# Minibinder substitutions against an Acidiferrobacter CHY-type domain-containing protein

Target sequence: MGHKVDFLCRACHYEERDLGVGCGRRPQPCLRLFRCDNCHSIGSTWVGAGGVPRCSLCYHDAITLLADDVMGVACPKCAAAGIFAHHREDVWE

Starting binder: MNKKQVKKLLKKIKKKMKEDPRKARRFRKFIRELKKEGADSEEARRRLKNRIMVLFPDAADLMPDDEEALDELMKALAA

Here is the predicted structure of the unmutated complex.
């Protein structure tokens, strides 16, 4: 079972909403949060099918996987502190 | 090719895009960028599947496995 997360950078107002994180029931996807060092974005990507995790936007492998319970990370656009809002009541399977 | 499965998935994706215009714009931008990059058919299918699972994870049970069905889905989404 997984949940939804929003990301917000208050400095530059970059945001990503409704990101999925966690695993669904088999054969459902496992989604991991990432920061992409190639296209400078926050997102989630499908992992667990074998192979190297890649950015779900540009498909490059220069990504930093983030913990499922991460609270913040440097904004990929402006480097100011960005925050994650976890909506654990908003589940997906 | 399972045309019913492709139609069901496409219908569900379009419904969710109507419900979330922001998600719809991001998905359409993704489709445009994928076409511009000239990815080969196998890579394009993998990227499309990944993006659909990321944006519409509760539709994963409708994801077709065969290449012809994925090609048809891409064509319909790019239209």
């Amino acid at each position: 079972m997984g949940h939804k997360v929003d990301f917000l950078c208050r400095a530059c107002h970059y945001e990503e909403r409704d990101l999925g994180v966690g695993c669904g029931r088999r054969p459902q996807p496992c989604l991991r949060l990432f920061r992409c060092d190639n296209c400078h974005s926050i997102g989630s990507t499908w992992v667990g099918a074998g192979g190297v995790p890649r950015c779900s936007l540009c498909y490059h492998d220069a990504i930093t996987l983030l913990a499922d319970d991460v609270m913040g990370v440097a904004c990929p656009k402006c480097a100011a502190a960005g925050i994650f809002a976890h909506h654990r009541e908003d589940v997906w399977e | 090719m399972n045309k019913k499965q492709v139609k069901k998935l496409l219908k569900k994706i379009k419904k969710k895009m109507k419900e979330d215009p922001r998600k719809a714009r991001r998905f359409r931008k993704f489709i445009r960028e994928l076409k511009k990059e000239g990815a080969d058919s196998e890579e394009a299918r993998r990227r499309l599947k990944n993006r659909i699972m990321v944006l519409f994870p509760d539709a994963a049970d409708l994801m077709p496995d065969d290449e012809e069905a994925l090609d048809e889905l891409m064509k319909a989404l790019a239209a």

All structures and binding changes here are computational predictions, with no measurement to confirm them.

## R51A/A60P

In the starting design, the first baseline, binder R51 rests against target L57 and binder A60 against target P29. The candidate is predicted to diminish binding sharply, and no reliable complex emerges. Alanine may be too short to cover the leucine, or proline may disturb helix 4.

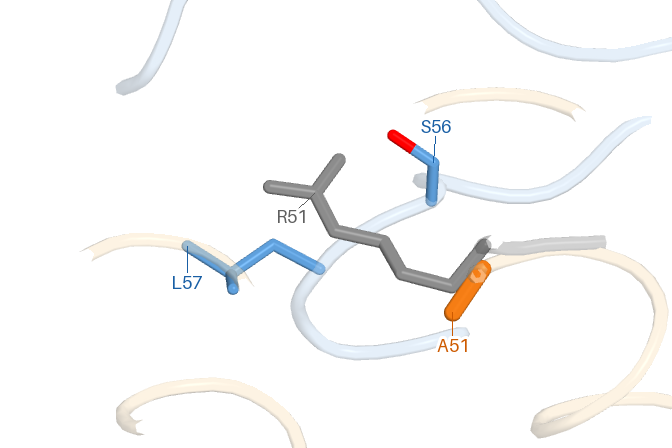
R51A near target S56 and L57, with the old side chain gray, the new one orange and target residues blue. Only one of the repeated predictions is pictured each time, with dashes for its possible hydrogen bonds; the description keeps to bonds found in a majority of the models.

## K16A/N50L/V54T

On binder helix 3, N50 hydrogen-bonds to target T45 and V54 leans on it; K16 has no stable contact. Superior by the score, this candidate becomes the baseline. L50 now meets target R54, S56 and Y59, while T54 meets target L31 and S56. New hydrogen bonds join the binder's M53 backbone to target W46, and binder D58 to the target's E93 backbone. Leucine's broader nonpolar packing plausibly helps, though no substitution is isolated.

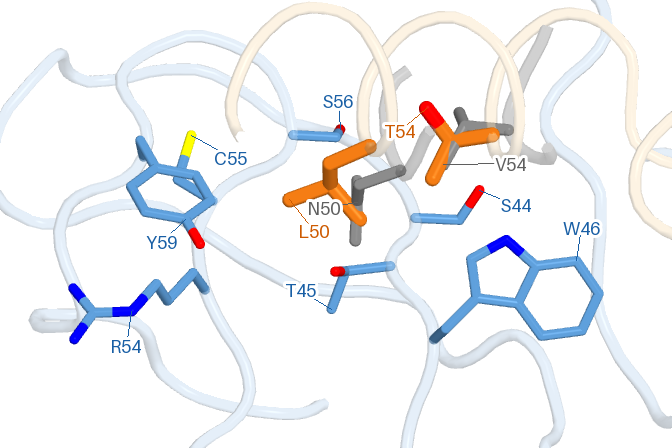
N50L/V54T near target T45, R54, S56 and Y59.

## R47E/M53L

Binder R47 lies against target Y59, and M53 against target W46. The pair is far inferior by the score and lacks a dependable pose. Either the charge reversal or the loss of flexible methionine may spoil packing against these rings.

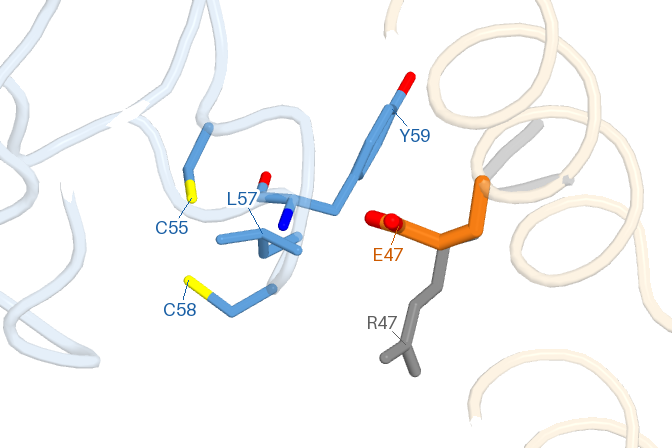
R47E overlaid on the baseline pose, near target L57 and Y59.

## F30M/R47P/P57D/A60S

Binder F30 grazes target S56 and L57, R47 touches target Y59, P57 target L31 and W92, and A60 target W46. These substitutions are predicted to diminish binding greatly, leaving the placement uncertain. Proline probably strains helix 3, and aspartate may suit the nonpolar patch poorly.

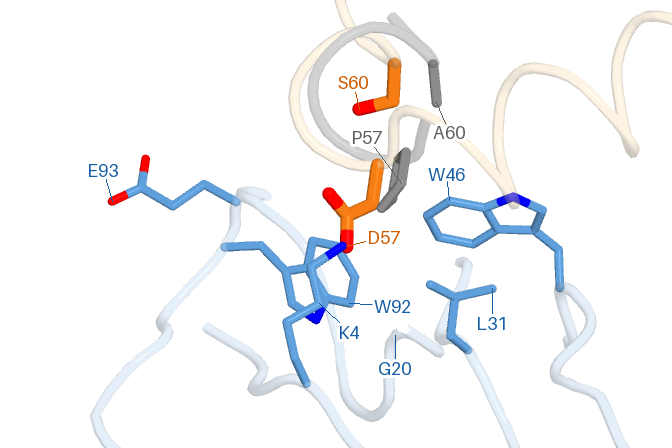
P57D/A60S near target L31, W46 and W92.

## R51T/T54S

Binder R51 contacts target L57, and T54 contacts target L31 and S56. By the score, the candidate is inferior. The pose shifts, with T51 hydrogen-bonding to target Y59, and S54 to target S56 and the target's S44 backbone. These bonds apparently fail to repay the packing of the larger side chains.

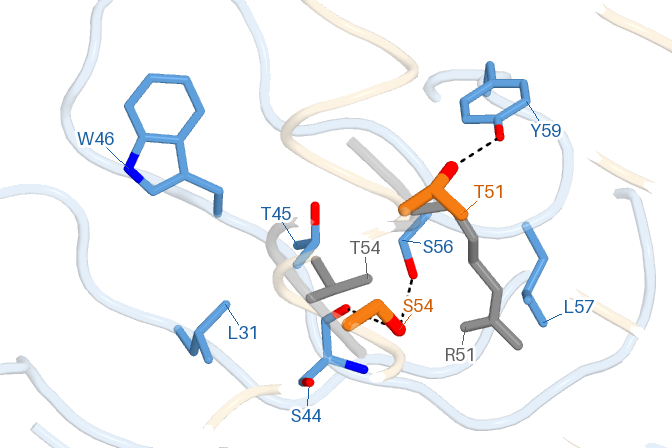
R51T/T54S near target S44, S56, L57 and Y59.

## D20N/R46K/R47W/L50M

Binder D20 sits near the like-charged target D18, while R46, R47 and L50 share target Y59. The combination is predicted to diminish binding severely. No trustworthy pose results, perhaps because three of the tyrosine's partners change at once.

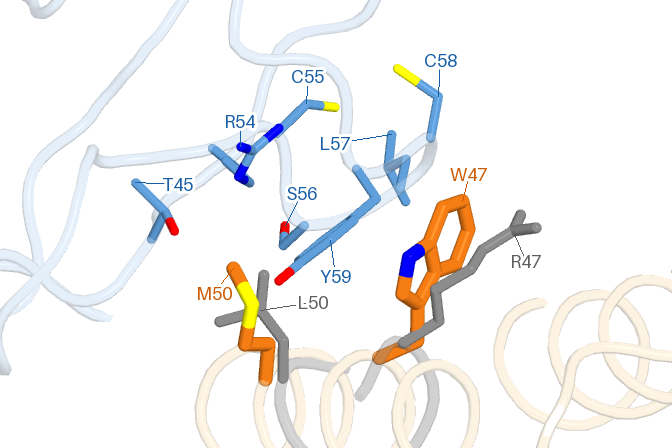
R47W/L50M near target R54, S56 and Y59.

## R22G/L50F/P57A

Binder R22 forms a salt bridge with target E15, L50 touches target R54, S56 and Y59, and P57 touches target L31 and W92. This set is far inferior by the score and cannot be placed reliably. Lost charge pairing, crowding by phenylalanine or reduced packing by alanine could each contribute.

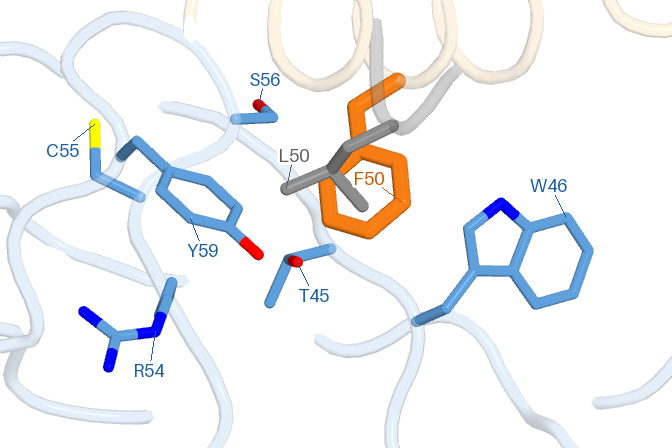
L50F near target R54, S56 and Y59.

## A44S/T54V/D71Q

Binder T54 lies against target L31 and S56; A44 and D71 have no lasting contacts. The candidate is predicted to diminish binding. V54 touches target S44 and S56, and binder R22 loses its bridge to target E15. Threonine's combination of hydroxyl and methyl may suit this partly polar spot, though the other substitutions cloud the comparison.

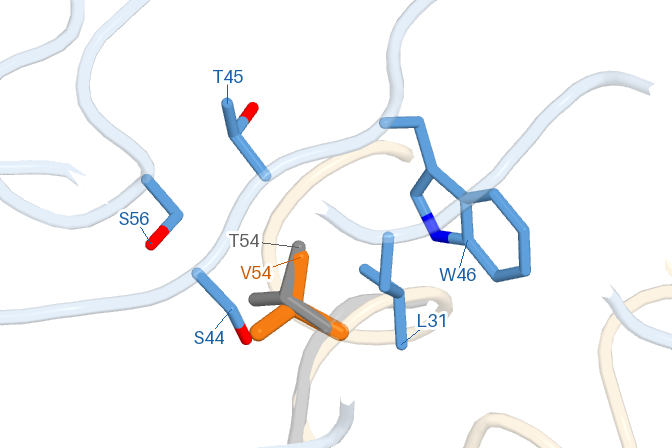
T54V near target L31, S44 and S56.

## R46D/R51W/T54L/P57W

Binder R46 meets target Y59, R51 meets target L57, and T54 and P57 share target L31. The result is much inferior by the score, with no convincing complex. Three larger side chains may simply not fit.

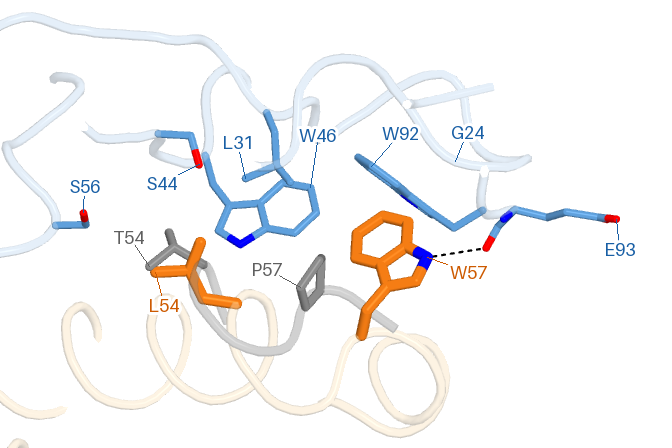
T54L/P57W near target L31, S56 and W92.

## K23Q/R47I/L50D

Binder K23 pairs with target D18, while R47 and L50 contact target Y59. Together the substitutions are predicted to diminish binding steeply. The pose is unresolved; plausible costs are the lost salt bridge and a charge where leucine packs.

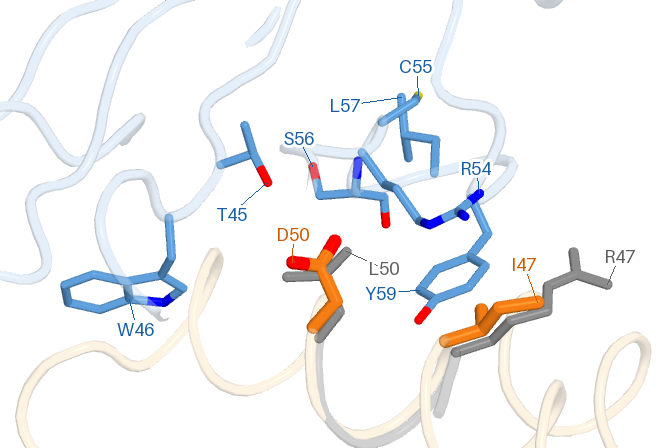
R47I/L50D overlaid on the baseline pose, near target R54, S56 and Y59.

## K23H/L50M

Binder K23 bridges to target D18, and L50 sits against target R54, S56 and Y59. The candidate is far inferior by the score and finds no reliable placement. Mostly neutral histidine probably pairs poorly with aspartate, and methionine may miss leucine's fit.

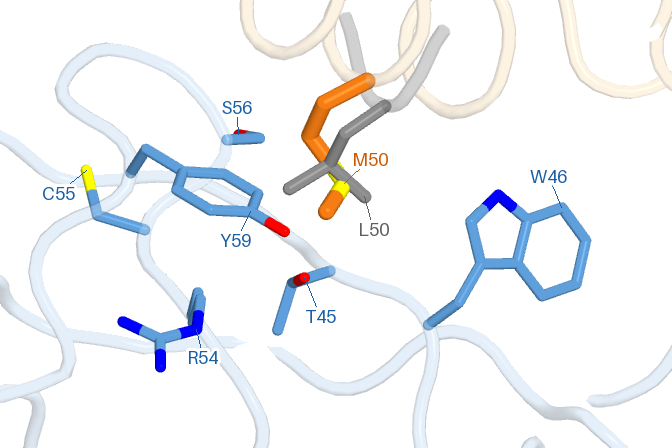
L50M near target R54, S56 and Y59.

## R26K/E42K/R46Q

Binder R26 pairs with target E16 and hydrogen-bonds to the target's R17 backbone. Binder R46 touches target Y59, and E42 has no stable partner. This trio is predicted to diminish binding markedly. K26 keeps the salt bridge without the hydrogen bond, and Q46 still touches the tyrosine, so the contacts hardly explain so large a drop.

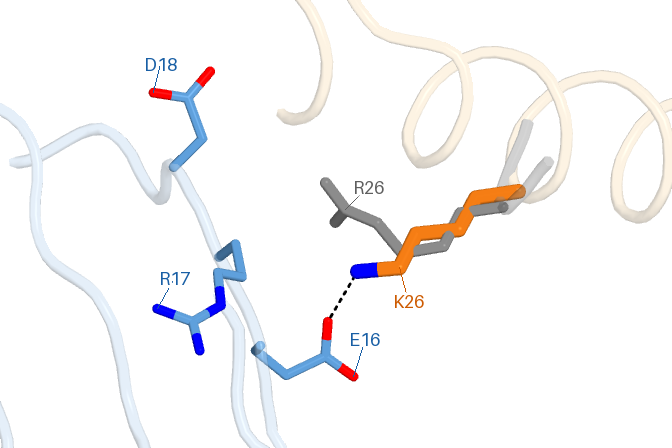
R26K near target E16, R17 and D18.

## R47F/L50W/T54Q/A60Q

Binder R47 and L50 contact target Y59, T54 contacts target L31 and S56, and A60 target W46. By the score this candidate is greatly inferior, and its pose is uncertain. The added bulk may hold the surfaces apart.

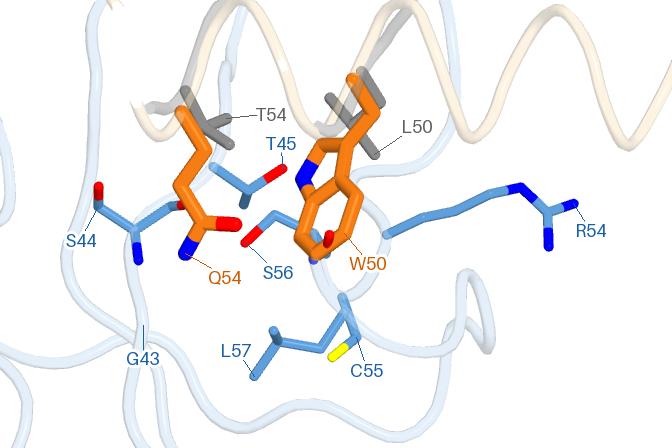
L50W/T54Q overlaid on the baseline pose, near target S44, R54 and S56.

## M1S/R26K/E37G/A59L

Of these binder residues, only R26 on helix 2 steadily engages the target, at E16 and the R17 backbone. The candidate is predicted to boost binding strongly and becomes the baseline. K26 retains both interactions, and binder R22 gains packing against target R17. Such small changes leave the gain largely unexplained; the other three substitutions may act through the binder's own structure.

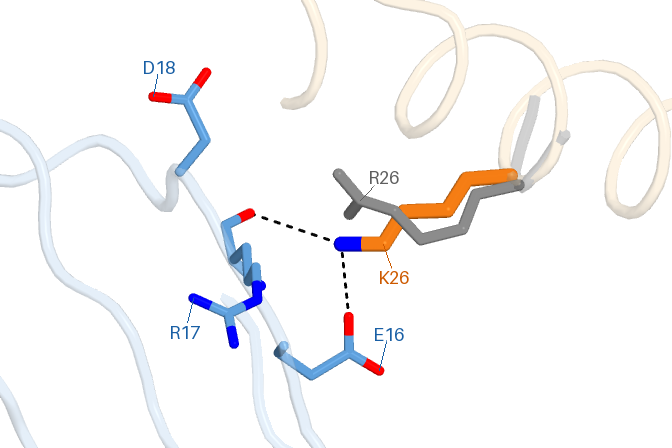
R26K beside target E16, R17 and D18.

## K26L/F30Y/L50I

Binder K26 pairs with target E16, F30 brushes target S56 and L57, and L50 meets target R54, S56 and Y59. The set is far inferior by the score, without a dependable pose. Leucine cannot form the salt bridge, and isoleucine's different branching may fit poorly.

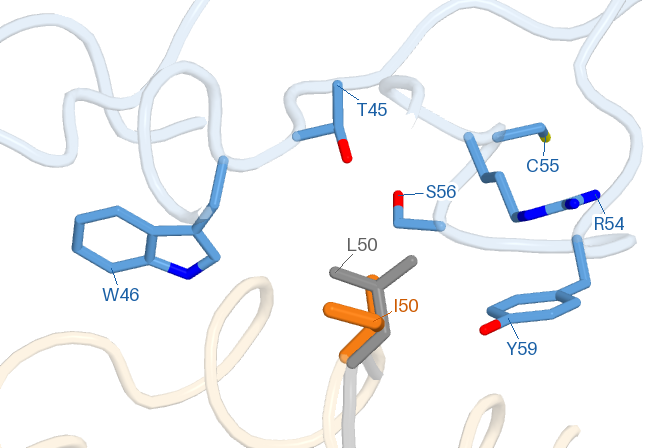
L50I overlaid on the baseline pose, near target R54, S56 and Y59.

## D20V/M53F

Binder D20 lies near target D18, and M53 holds target W46 through packing and a backbone hydrogen bond. The pair is predicted to diminish binding substantially. V20 makes no stable contact, while F53 reaches target L31, W46 and W92 but lacks the hydrogen bond. The ring may displace the backbone, outweighing any relief from charge repulsion.

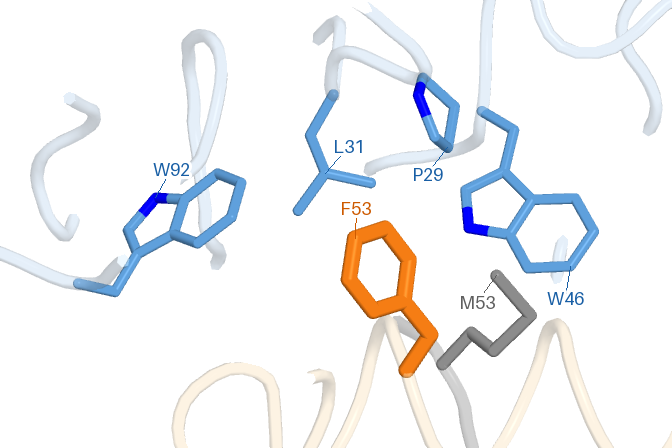
M53F near target L31, W46 and W92.

## K14R/R46Q

Binder R46 rests on target Y59, and K14 on helix 1 has no lasting contact. This candidate is superior by the score and is carried forward as the baseline. Q46 keeps the tyrosine contact, so the contacts offer no clear reason. With R26K and R46Q both now accepted, E42K becomes the likeliest cause of the R26K/E42K/R46Q drop, although the backgrounds differ.

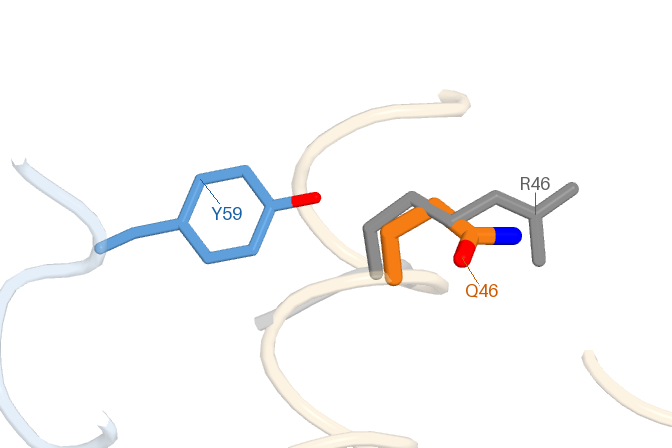
R46Q beside target Y59.

## N2S/E33K

Neither N2, in the binder's opening loop, nor E33, on helix 2, steadily touches the target. Predicted binding is essentially unchanged, and the baseline stays. The replacements also lack stable contacts, which probably explains the tie.

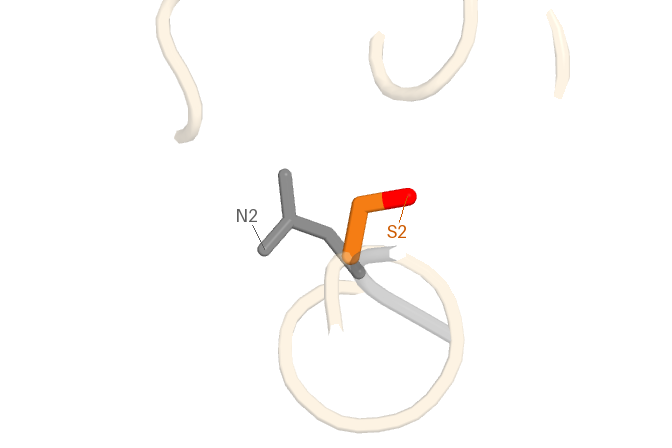
N2S, with no target residue close enough to draw.

## Q46L/D61Y

Binder Q46 contacts target Y59, while D61 only skims target R25 and E93. The substitutions are predicted to diminish binding sharply. L46 still meets the tyrosine and Y61 leans on target R25, but binder L50 trades target R54 for target W46. The new nonpolar surface may draw helix 3 into a poorer fit.

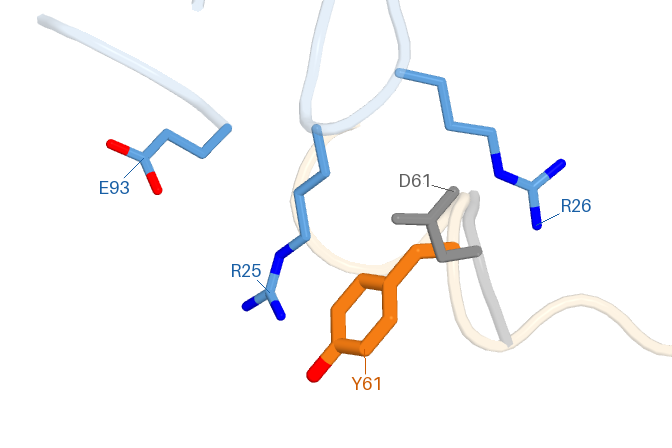
D61Y near target R25 and E93.

## The resulting design

The best design overall carries M1S/K14R/K16A/R26K/E37G/R46Q/N50L/V54T/A59L. It is far superior to the start by the score, and its interface is modelled with confidence.

Final binder: SNKKQVKKLLKKIRKAMKEDPRKARKFRKFIRELKKGGADSEEARQRLKLRIMTLFPDLADLMPDDEEALDELMKALAA

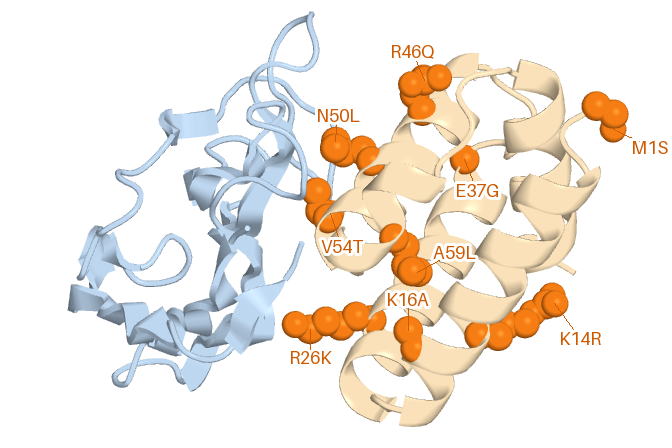
The final complex, with the target pale blue, the binder pale orange and side chains that differ from the start as orange spheres.

## What the predictions favor

On binder helix 3, the predictions favor moderately sized side chains at the center: leucine at 50 against target R54, S56 and Y59, methionine at 53 against target W46, and threonine at 54 beside target S56. Long polar residues flank them, with binder E43, Q46 and R47 on target Y59 and binder R51 on target L57.

On helix 4, compact P57 and A60 cover target L31, W92 and W46, while binder D58 hydrogen-bonds to the target's E93 backbone. Helix 2 supplies positive charge, with R22, K23 and K26 pairing with target E15, D18 and E16, respectively.

The predictions disfavor removing those charges, placing aromatic rings at binder positions 47, 50, 51, 53 or 57, and adding prolines within helices. Even conservative replacements of L50 or T54 appear only in inferior candidates. Because every candidate combines substitutions, these preferences for single positions remain inferences.